# Reading a nanobody interface on casein kinase II subunit beta

The surface this nanobody covers on casein kinase II subunit beta from Nematocida has two parts: a helical patch rich in leucine, and the edge of a beta strand, where hydrophobic and charged side chains lie close together. In the starting design, the CDR1 and CDR2 loops and part of the framework rest on the helices, while CDR3 runs along the strand. All structures and outcomes here are computed predictions, untested by experiment.

Target sequence: MLVSSSEEYDTTSSDMDWIDRFVDGFTDQIILRVDQSFIDDPFNLFGISDIIKGYDKAIKAFRGEDIYIPPEISVSLYYMIHQRYILTKKGLDSMHTVISSGVYGKCPRVICNGYPFLPIGLSEVPHKSNVKLFCNNCKEIYEPRNELSQVDGCAFGSTFPNLFILMYKNLFPKKKQENQKYIPRIFGFKVVN

Starting nanobody: EVQLVESGGGVVQPGGSLRLSCAASGFTLSRYPMYWYRQAAGIERELIAAILNTGFTAYVDSVKGRFTISRDNSENTMYLQMNSLRAEDTGLYYCARSNIVTSGGTLRLDDIWGQGTLVTVSS

Predicted starting complex, target first:
């Protein structure tokens, strides 16, 4: 019988919830600790129950009830909450700090001269693809090479980059940011049916 | 098909007001972050306002306090209320939704745009 000392676990287990352990499991702050007040407000989470199997029990665990939730459900639910949180004013400010510190890296193209990457998900729902990295200069989407490659893209969603750029233009050289023209794509061949 | 149609542009004196509309079809507008851009003559389009699916709104400093973005979910329409208009507000105004597309075998972030509506503030 092998027993290892877990002094941190013994003294702080009642203070460390699942979210703290999950977020602390990443080497860098690639996933934010979402404010409890955001999680506790049902208005912020409207519609997630249509996407997450077992939502009703899982959300009770995130709101403090002592209920076991399978990790696959807890992780997906937390990513869906995180997706919404990073679009709030406070979430955007936290992401500004993380992005400014270089956690998501910089675009490797010479012409982009070290533009910071923005995390982006290709889908708003779980289990479609991992998180990707967006460069606002070249408009290209790249695969991550670190622990982000194991993170579901729904943790960030597809809408975060534009809002972040609107709020924090100083991270993006003004001519390229101001000249970021999205080509209108109103084609009948888009998959809308 | 996904489509955005802007309307409500026109000619107005400085200090006046206009309300722009962006009618969406082919998707539920309130499910997506939506954006307003403007383009002055000789200048590239600039992102000026956003409204998130949560209702959160954000603006660039040059329009903050004068412009208000909103939406009406029953009409599937977004609005931009523009007050205290200035000559520098003159330009084409576009609404947009974010989109991810494949182009030349790579993934790119592009927006879906309307045709634009012209706002002229006569000085």
């Amino acid at each position: 019988m092998l027993v290892s000392s877990s002094e941190e676990y013994d003294t702080t287990s009642s203070d460390m919830d699942w979210i703290d352990r999950f977020v602390d499991g990443f080497t860098d702050q690639i996933i934010l600790r979402v404010d409890q007040s955001f999680i506790d407000d049902p208005f912020n989470l409207f519609g997630i129950s249509d996407i997450i199997k077992g939502y009703d029990k899982a959300i009770k665990a995130f709101r403090g009830e002592d209920i076991y939730i399978p990790p696959e459900i807890s992780v997906s639910l937390y990513y869906m909450i995180h997706q919404r949180y990073i679009l709030t004013k406070k979430g955007l400010d936290s992401m500004h700090t993380v992005i400014s510190s270089g956690v998501y890296g910089k675009c490797p193209r010479v012409i982009c001269n070290g533009y910071p990457f923005l995390p982006i998900g290709l889908s708003e729902v779980p289990h479609k693809s991992n998180v990707k990295l967006f460069c606002n200069n070249c408009k290209e989407i790249y695969e991550p090479r670190n622990e982000l490659s194991q993170v579901d893209g729904c943790a960030f969603g597809s809408t975060f980059p534009n809002l972040f750029i609107l709020m924090y233009k100083n991270l993006f050289p003004k001519k390229k940011q101001e000249n970021q023209k999205y080509i209108p794509r109103i084609f009948g061949f888009k998959v809308v049916n | 098909e996904v489509q955005l149609v802007e309307s409500g542009g026109g000619v107005v004196q400085p200090g006046g007001s206009l309300r722009l509309s962006c009618a969406a079809s082919g998707f539920t507008l309130s499910r997506y972050p939506m954006y307003w851009y403007r383009q002055a003559a000789g200048i590239e389009r600039e992102l000026i306002a956003a409204i998130l699916n949560t209702g959160f709104t954000a603006y660039v400093d040059s329009v903050k306090g004068r412009f208000t973005i909103s939406r009406d979910n029953s009409e599937n329409t977004m609005y931009l209320q523009m007050n205290s208009l200035r000559a520098e507000d003159t330009g084409l105004y576009y609404c947009a939704r974010s989109n991810i597309v494949t182009s030349g075998g790579t993934l790119r972030l592009d927006d879906i745009w309307g045709q634009g509506t012209l706002v002229t503030v006569s000085s």

Residues are numbered sequentially along each chain, without an antibody scheme. Every change is in the nanobody, and each mutant is compared with its parent, the best design so far.

## 1. Arginine in place of Phe56, threonine in place of Ser98

Phe56 in CDR2 rests against target Lys89, and Ser98 in CDR3 hydrogen-bonds to target Asn162. Together, the changes are predicted to destabilize binding, so the parent stays. The mutant cannot be placed reliably on the target, leaving its contacts unknown and neither change singled out.

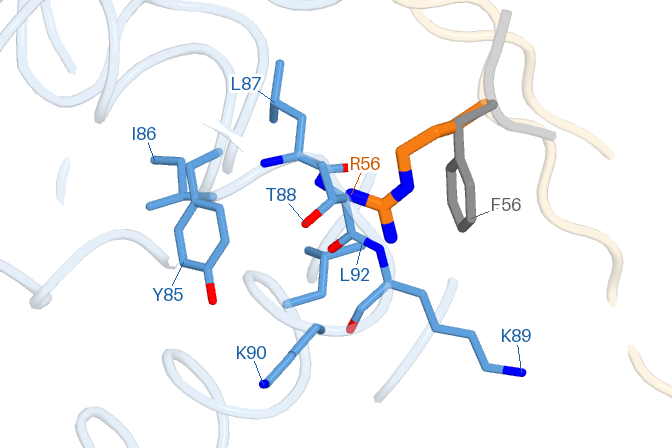
Arginine (orange) in place of Phe56 (gray), laid onto the parent's pose, with target residues including Leu87 and Lys89 in blue. Here and below, any dashes link polar atoms that lie close in one sampled model; the discussion ignores those that don't recur across predictions.

## 2. Arginine in place of Tyr35

Tyr35 in CDR1 hydrogen-bonds to the backbone of target Thr159 and lies against target Asn162. The likely effect of arginine is weaker predicted binding, and the change is dropped. No dependable pose emerges, but a flexible, charged chain may be a poor substitute for a flat ring against this helix.

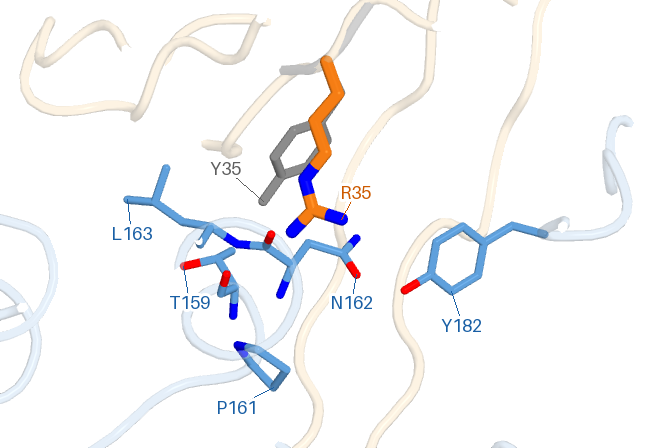
Arginine in place of Tyr35, laid onto the parent's pose, with target Thr159 and Asn162.

## 3. Glutamate in place of Asn99

Asn99 in CDR3 has no lasting contact with the target. Against the parent, this mutant wins on predicted affinity by a wide margin and becomes the new parent. Glu99 makes no lasting contact either, but the pose shifts: nanobody Leu52 now meets target Thr159, and nanobody Arg108 meets target Lys139. The benefit may be indirect, perhaps through the shape of the loop.

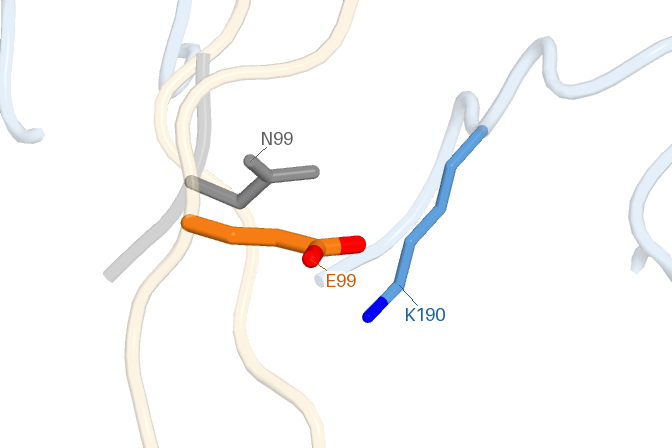
Glutamate in place of Asn99, with target Lys190.

## 4. Glutamate in place of Ala50

Ala50 in CDR2 just grazes target Leu166. Predicted affinity is far lower than the parent's, so alanine stays. The mutant has no trustworthy pose. A plausible reading is that glutamate crowds the interface and brings a charge, which prefers water, up against a nonpolar leucine.

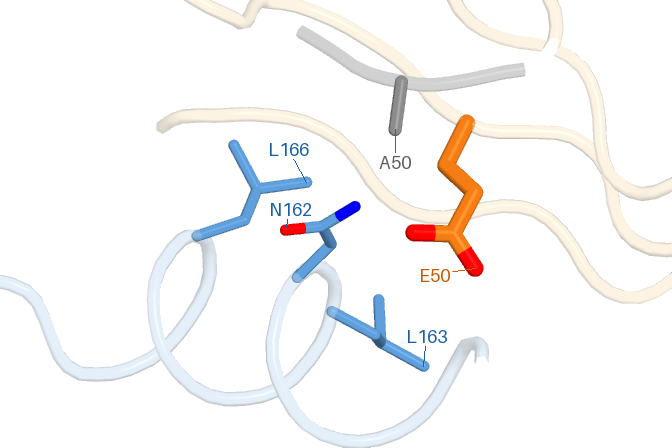
Glutamate in place of Ala50, with target Asn162, Leu163 and Leu166.

## 5. Tryptophan in place of Phe56, tyrosine in place of Asp110

In the current parent, Phe56 lies against target Leu163, while Asp110 in CDR3 has no regular target partner. The computed verdict is destabilizing for binding, and both changes are discarded. Trp56 only brushes target Leu87, and Tyr110 finds no partner. The nanobody shifts and loses the contacts with target Thr159 and Lys139 gained in mutant 3. That may explain the decline, though either change could be responsible.

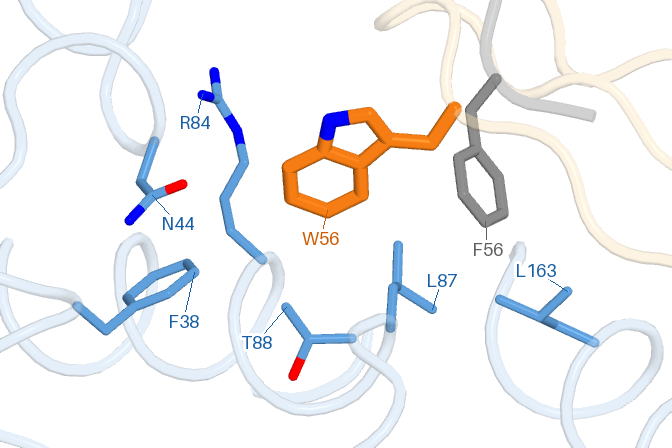
Tryptophan in place of Phe56, with target Leu87 and Leu163.

## 6. Glutamate in place of Ile100

Ile100 in CDR3 nestles against target Leu122 and Ile141. The expected effect is much weaker binding, so isoleucine is retained. Glu100 scarcely reaches target Leu122, the pose moves, and nanobody Arg108 no longer presses on target Lys139. This hydrophobic patch probably cannot repay the cost of stripping water from a carboxylate.

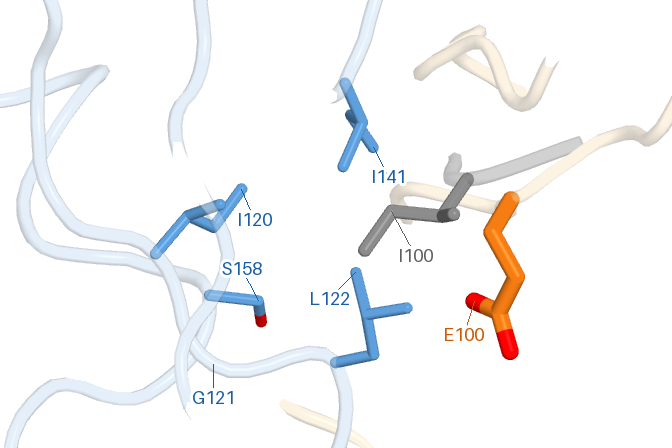
Glutamate in place of Ile100, with target Ile120, Leu122 and Ile141.

## 7. Serine in place of both Pro33 and Arg108

Pro33 in CDR1 sits on target Thr159. Arg108 in CDR3 lies along target Lys139 and Glu140, forming a salt bridge with that glutamate and a hydrogen bond to the backbone of target Cys138. The mutant loses heavily on predicted affinity and is set aside. Its pose is uncertain. Serine is probably too short to replace arginine's contacts, but losing the rigid proline may also matter.

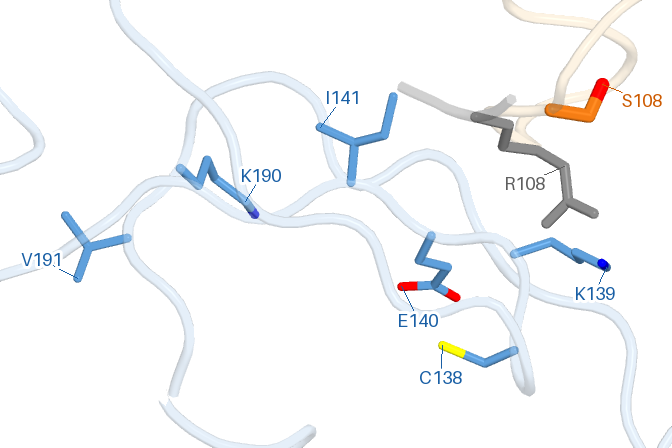
Serine in place of Arg108, with target Cys138, Lys139 and Glu140.

## 8. Glutamine in place of Arg108

Here Arg108, with its bonds to target Cys138 and Glu140, changes alone. Modelled affinity is far lower, and the parent stands. Gln108 still lies along target Lys139 and Glu140 but makes neither bond. The pose shifts, and a salt bridge between nanobody Glu46 and target Lys169 disappears. A neutral amide may hold this charged stretch poorly, with consequences across the interface.

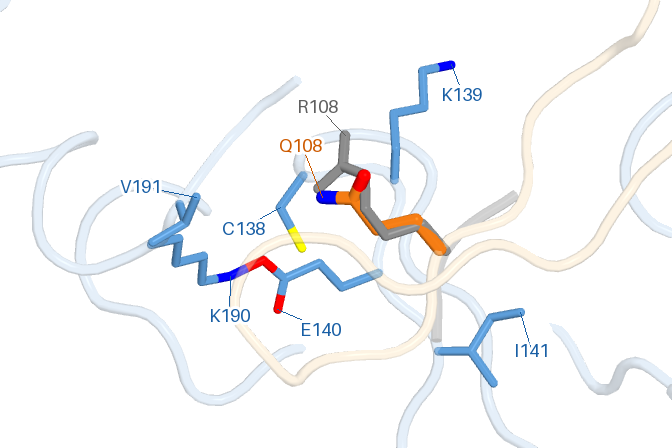
Glutamine in place of Arg108, with target Cys138, Lys139 and Glu140.

## 9. Histidine in place of Arg108

The same arginine, bonded to target Cys138 and Glu140, now gives way to a ring. The change is predicted to stabilize binding and is carried forward. His108 rests on target Lys139 and Glu140 without the salt bridge or hydrogen bond, so neither appears essential. Glutamine touches the same residues, which means these contacts do not explain the difference. Perhaps the flat ring fits better and preserves the pose.

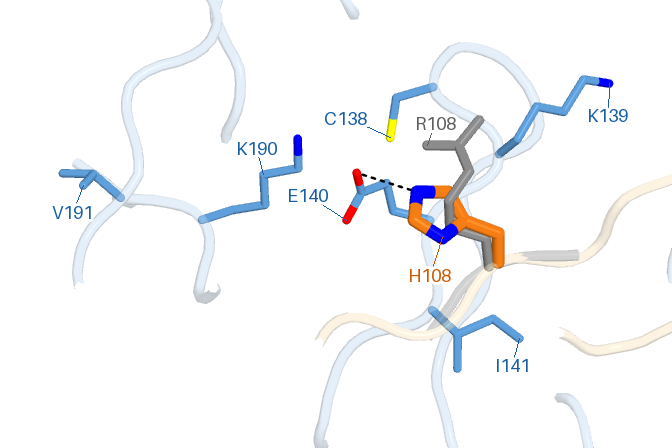
Histidine in place of Arg108, with target Cys138, Lys139 and Glu140.

## 10. Arginine in place of Ser103, glutamine in place of Asp111

Both positions are in CDR3: Ser103 has no persistent target contact, and Asp111 skims target Asn162. Binding is expected to get stronger, and this mutant becomes the parent. Gln111 keeps the light touch, while Arg103 lies against target Arg185 despite their like charges. Arginines can stack, and removing the charge at 111 might ease partial burial, but the pair does not reveal which change helps.

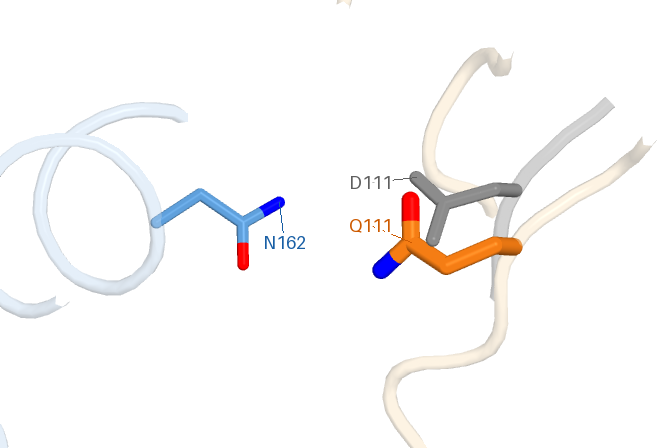
Glutamine in place of Asp111, with target Asn162.

## 11. Serine in place of Arg103, lysine in place of His108

Arg103 touches target Arg185, and His108 touches target Lys139 and Glu140. The mutant roughly ties on predicted affinity, so the parent is kept. Ser103 gives up its contact, while Lys108 retains the histidine's neighbours. Unless opposing effects cancel, the arginine pairing is dispensable and lysine is acceptable at 108.

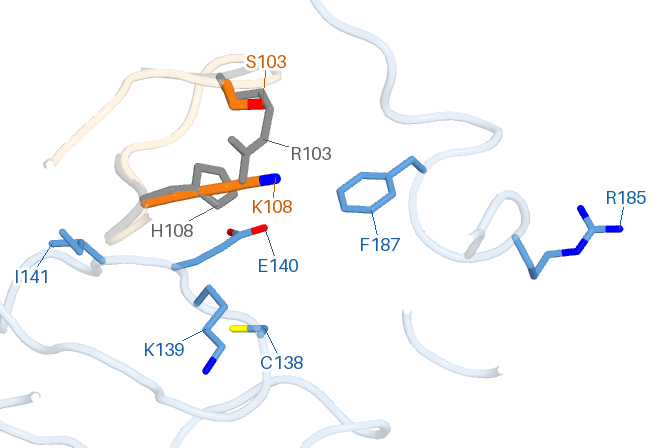
Serine in place of Arg103 and lysine in place of His108, with target Lys139, Glu140 and Arg185.

## 12. Asparagine in place of both Ser98 and His108

Ser98 hydrogen-bonds to target Asn162, and His108 covers target Lys139 and Glu140. Computed affinity is far lower than the parent's, and neither change is kept. Yet both asparagines preserve those contacts, and nanobody Tyr37 gains a hydrogen bond to target Asn162. The contacts leave the loss unexplained. An amide at 108 recalls mutant 8, but Asn98 may share the blame.

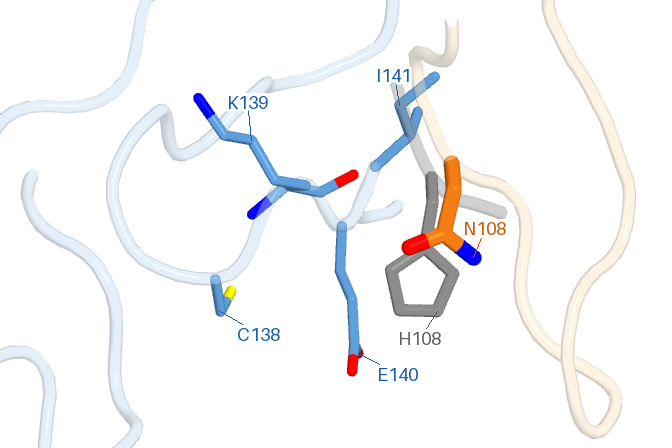
Asparagine in place of His108, with target Lys139 and Glu140.

## 13. Leucine in place of Tyr59, methionine in place of Gln111

Tyr59 in CDR2 grazes target Leu166 and Met167, as Gln111 does target Asn162. The predicted verdict is about neutral for binding, and the parent remains. Leu59 brushes only target Leu166, Met111 still skims target Asn162, and nanobody Ser98 loses its hydrogen bond to that asparagine. Such glancing positions seem to allow some variety.

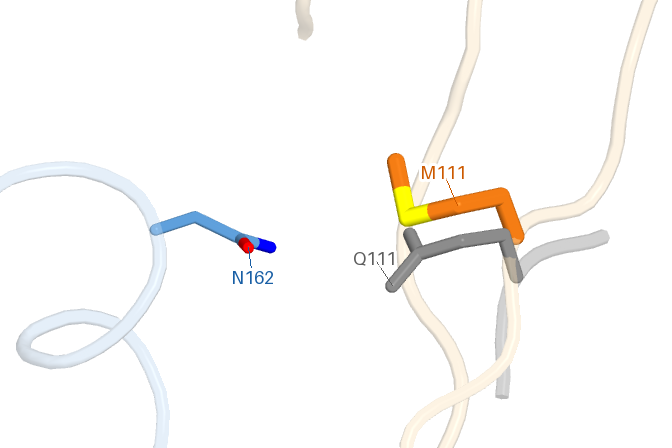
Methionine in place of Gln111, with target Asn162.

## 14. Isoleucine in place of Leu109

Leu109 in CDR3 fits against target Ile120 and Phe134, and its backbone hydrogen-bonds to that of target Lys139. The modelled effect is weaker binding, so leucine stays. Ile109 keeps these contacts and adds target Ile141, while nanobody Tyr35 gains a hydrogen bond to target Asn162. Extra contacts need not mean a better fit: branching next to the backbone may strain this segment.

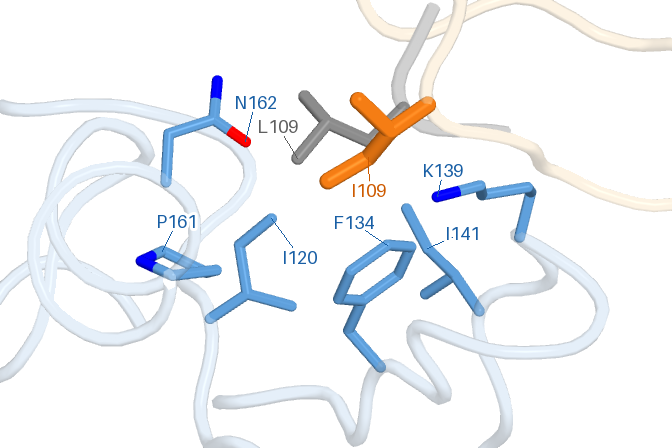
Isoleucine in place of Leu109, with target Ile120, Phe134, Lys139 and Ile141.

## 15. Isoleucine in place of Phe56

The Phe56 ring leans on target Leu163. Against the parent, the mutant about ties on predicted affinity and is not adopted. Ile56 makes no sustained contact with the target, suggesting that the ring's contact contributes little.

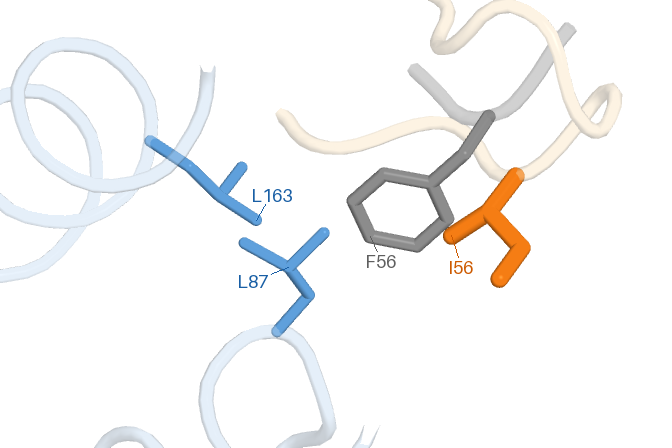
Isoleucine in place of Phe56, with target Leu87 and Leu163.

## 16. Leucine in place of Ile112

Ile112, at the end of CDR3, does not consistently touch the target. Predicted affinity is similar, and the parent is unchanged. Leu112 is equally unengaged, which probably explains the tolerance. A new contact between nanobody Glu44 and target Lys175 brings no evident benefit.

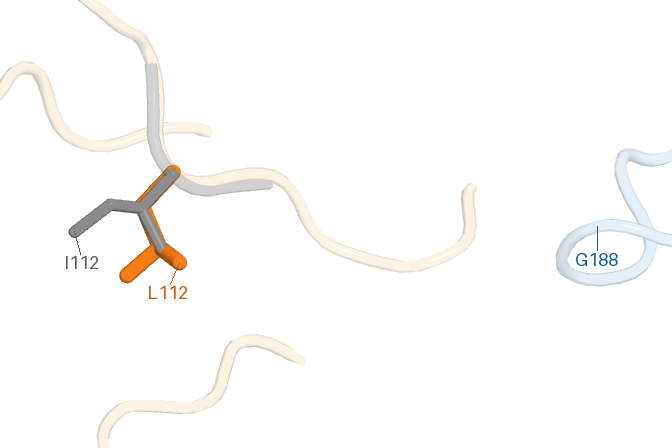
Leucine in place of Ile112, with target Gly188.

## 17. Tryptophan in place of Phe56

Phe56, still against target Leu163, now becomes tryptophan with no accompanying change. The computed verdict is roughly neutral for binding, so phenylalanine stays. Trp56 keeps the same contact, so the larger ring seems to fit. This casts suspicion on tyrosine in place of Asp110 in mutant 5, although the parents differ.

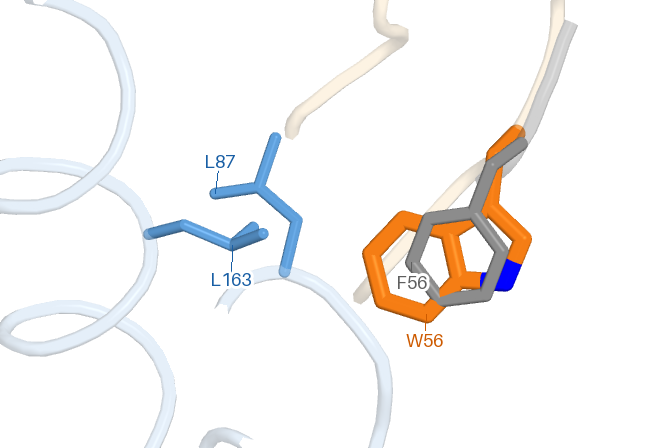
Tryptophan in place of Phe56, with target Leu87 and Leu163.

## What this target wants from a binder

The best design is mutant 10, predicted to bind far better than the start. It carries glutamate in place of Asn99, arginine in place of Ser103, histidine in place of Arg108 and glutamine in place of Asp111.

Final nanobody: EVQLVESGGGVVQPGGSLRLSCAASGFTLSRYPMYWYRQAAGIERELIAAILNTGFTAYVDSVKGRFTISRDNSENTMYLQMNSLRAEDTGLYYCARSEIVTRGGTLHLDQIWGQGTLVTVSS

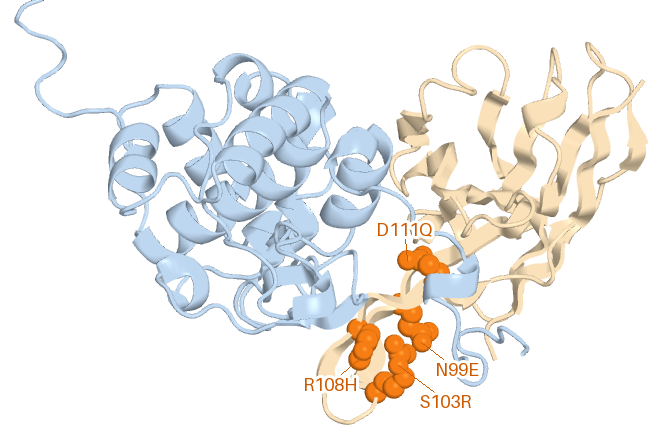
The final complex, with the target pale blue, the nanobody pale orange and side chains that differ from the start as orange spheres.

The predictions favor a CDR3 that pairs with the target's strand edge and covers the hydrophobic surface beside it. Nanobody Leu107 and Leu109 make backbone hydrogen bonds to target Ile141 and Lys139, respectively. Together with nanobody Ile100, they cover target Ile120, Leu122, Phe134 and Ile141. Isoleucine is strongly preferred to glutamate at 100, and leucine to isoleucine at 109.

At nanobody position 108, beside target Glu140, the favored side chains can all carry positive charge: histidine (often neutral), apparently lysine, and less so arginine. Glutamine fares badly, as do the double mutants containing serine or asparagine there. Glutamate is favored at 99 despite lacking a steady contact. Arg103 and Gln111 are supported as a pair, and nanobody Asp110, which forms a salt bridge with target Arg185 in the final design, seems worth keeping.

On the helices, nanobody Pro33, Tyr35 and Ser98 meet target Thr159 and Asn162, while nonpolar Leu47, Leu52 and Val60 of the nanobody cover target Leu87 and Leu166. Nanobody positions 56 and 112, and probably 59 and 111, tolerate the hydrophobic replacements tried. The predictions favor keeping tyrosine at 35 and a small alanine at 50, and avoiding long, charged side chains at both.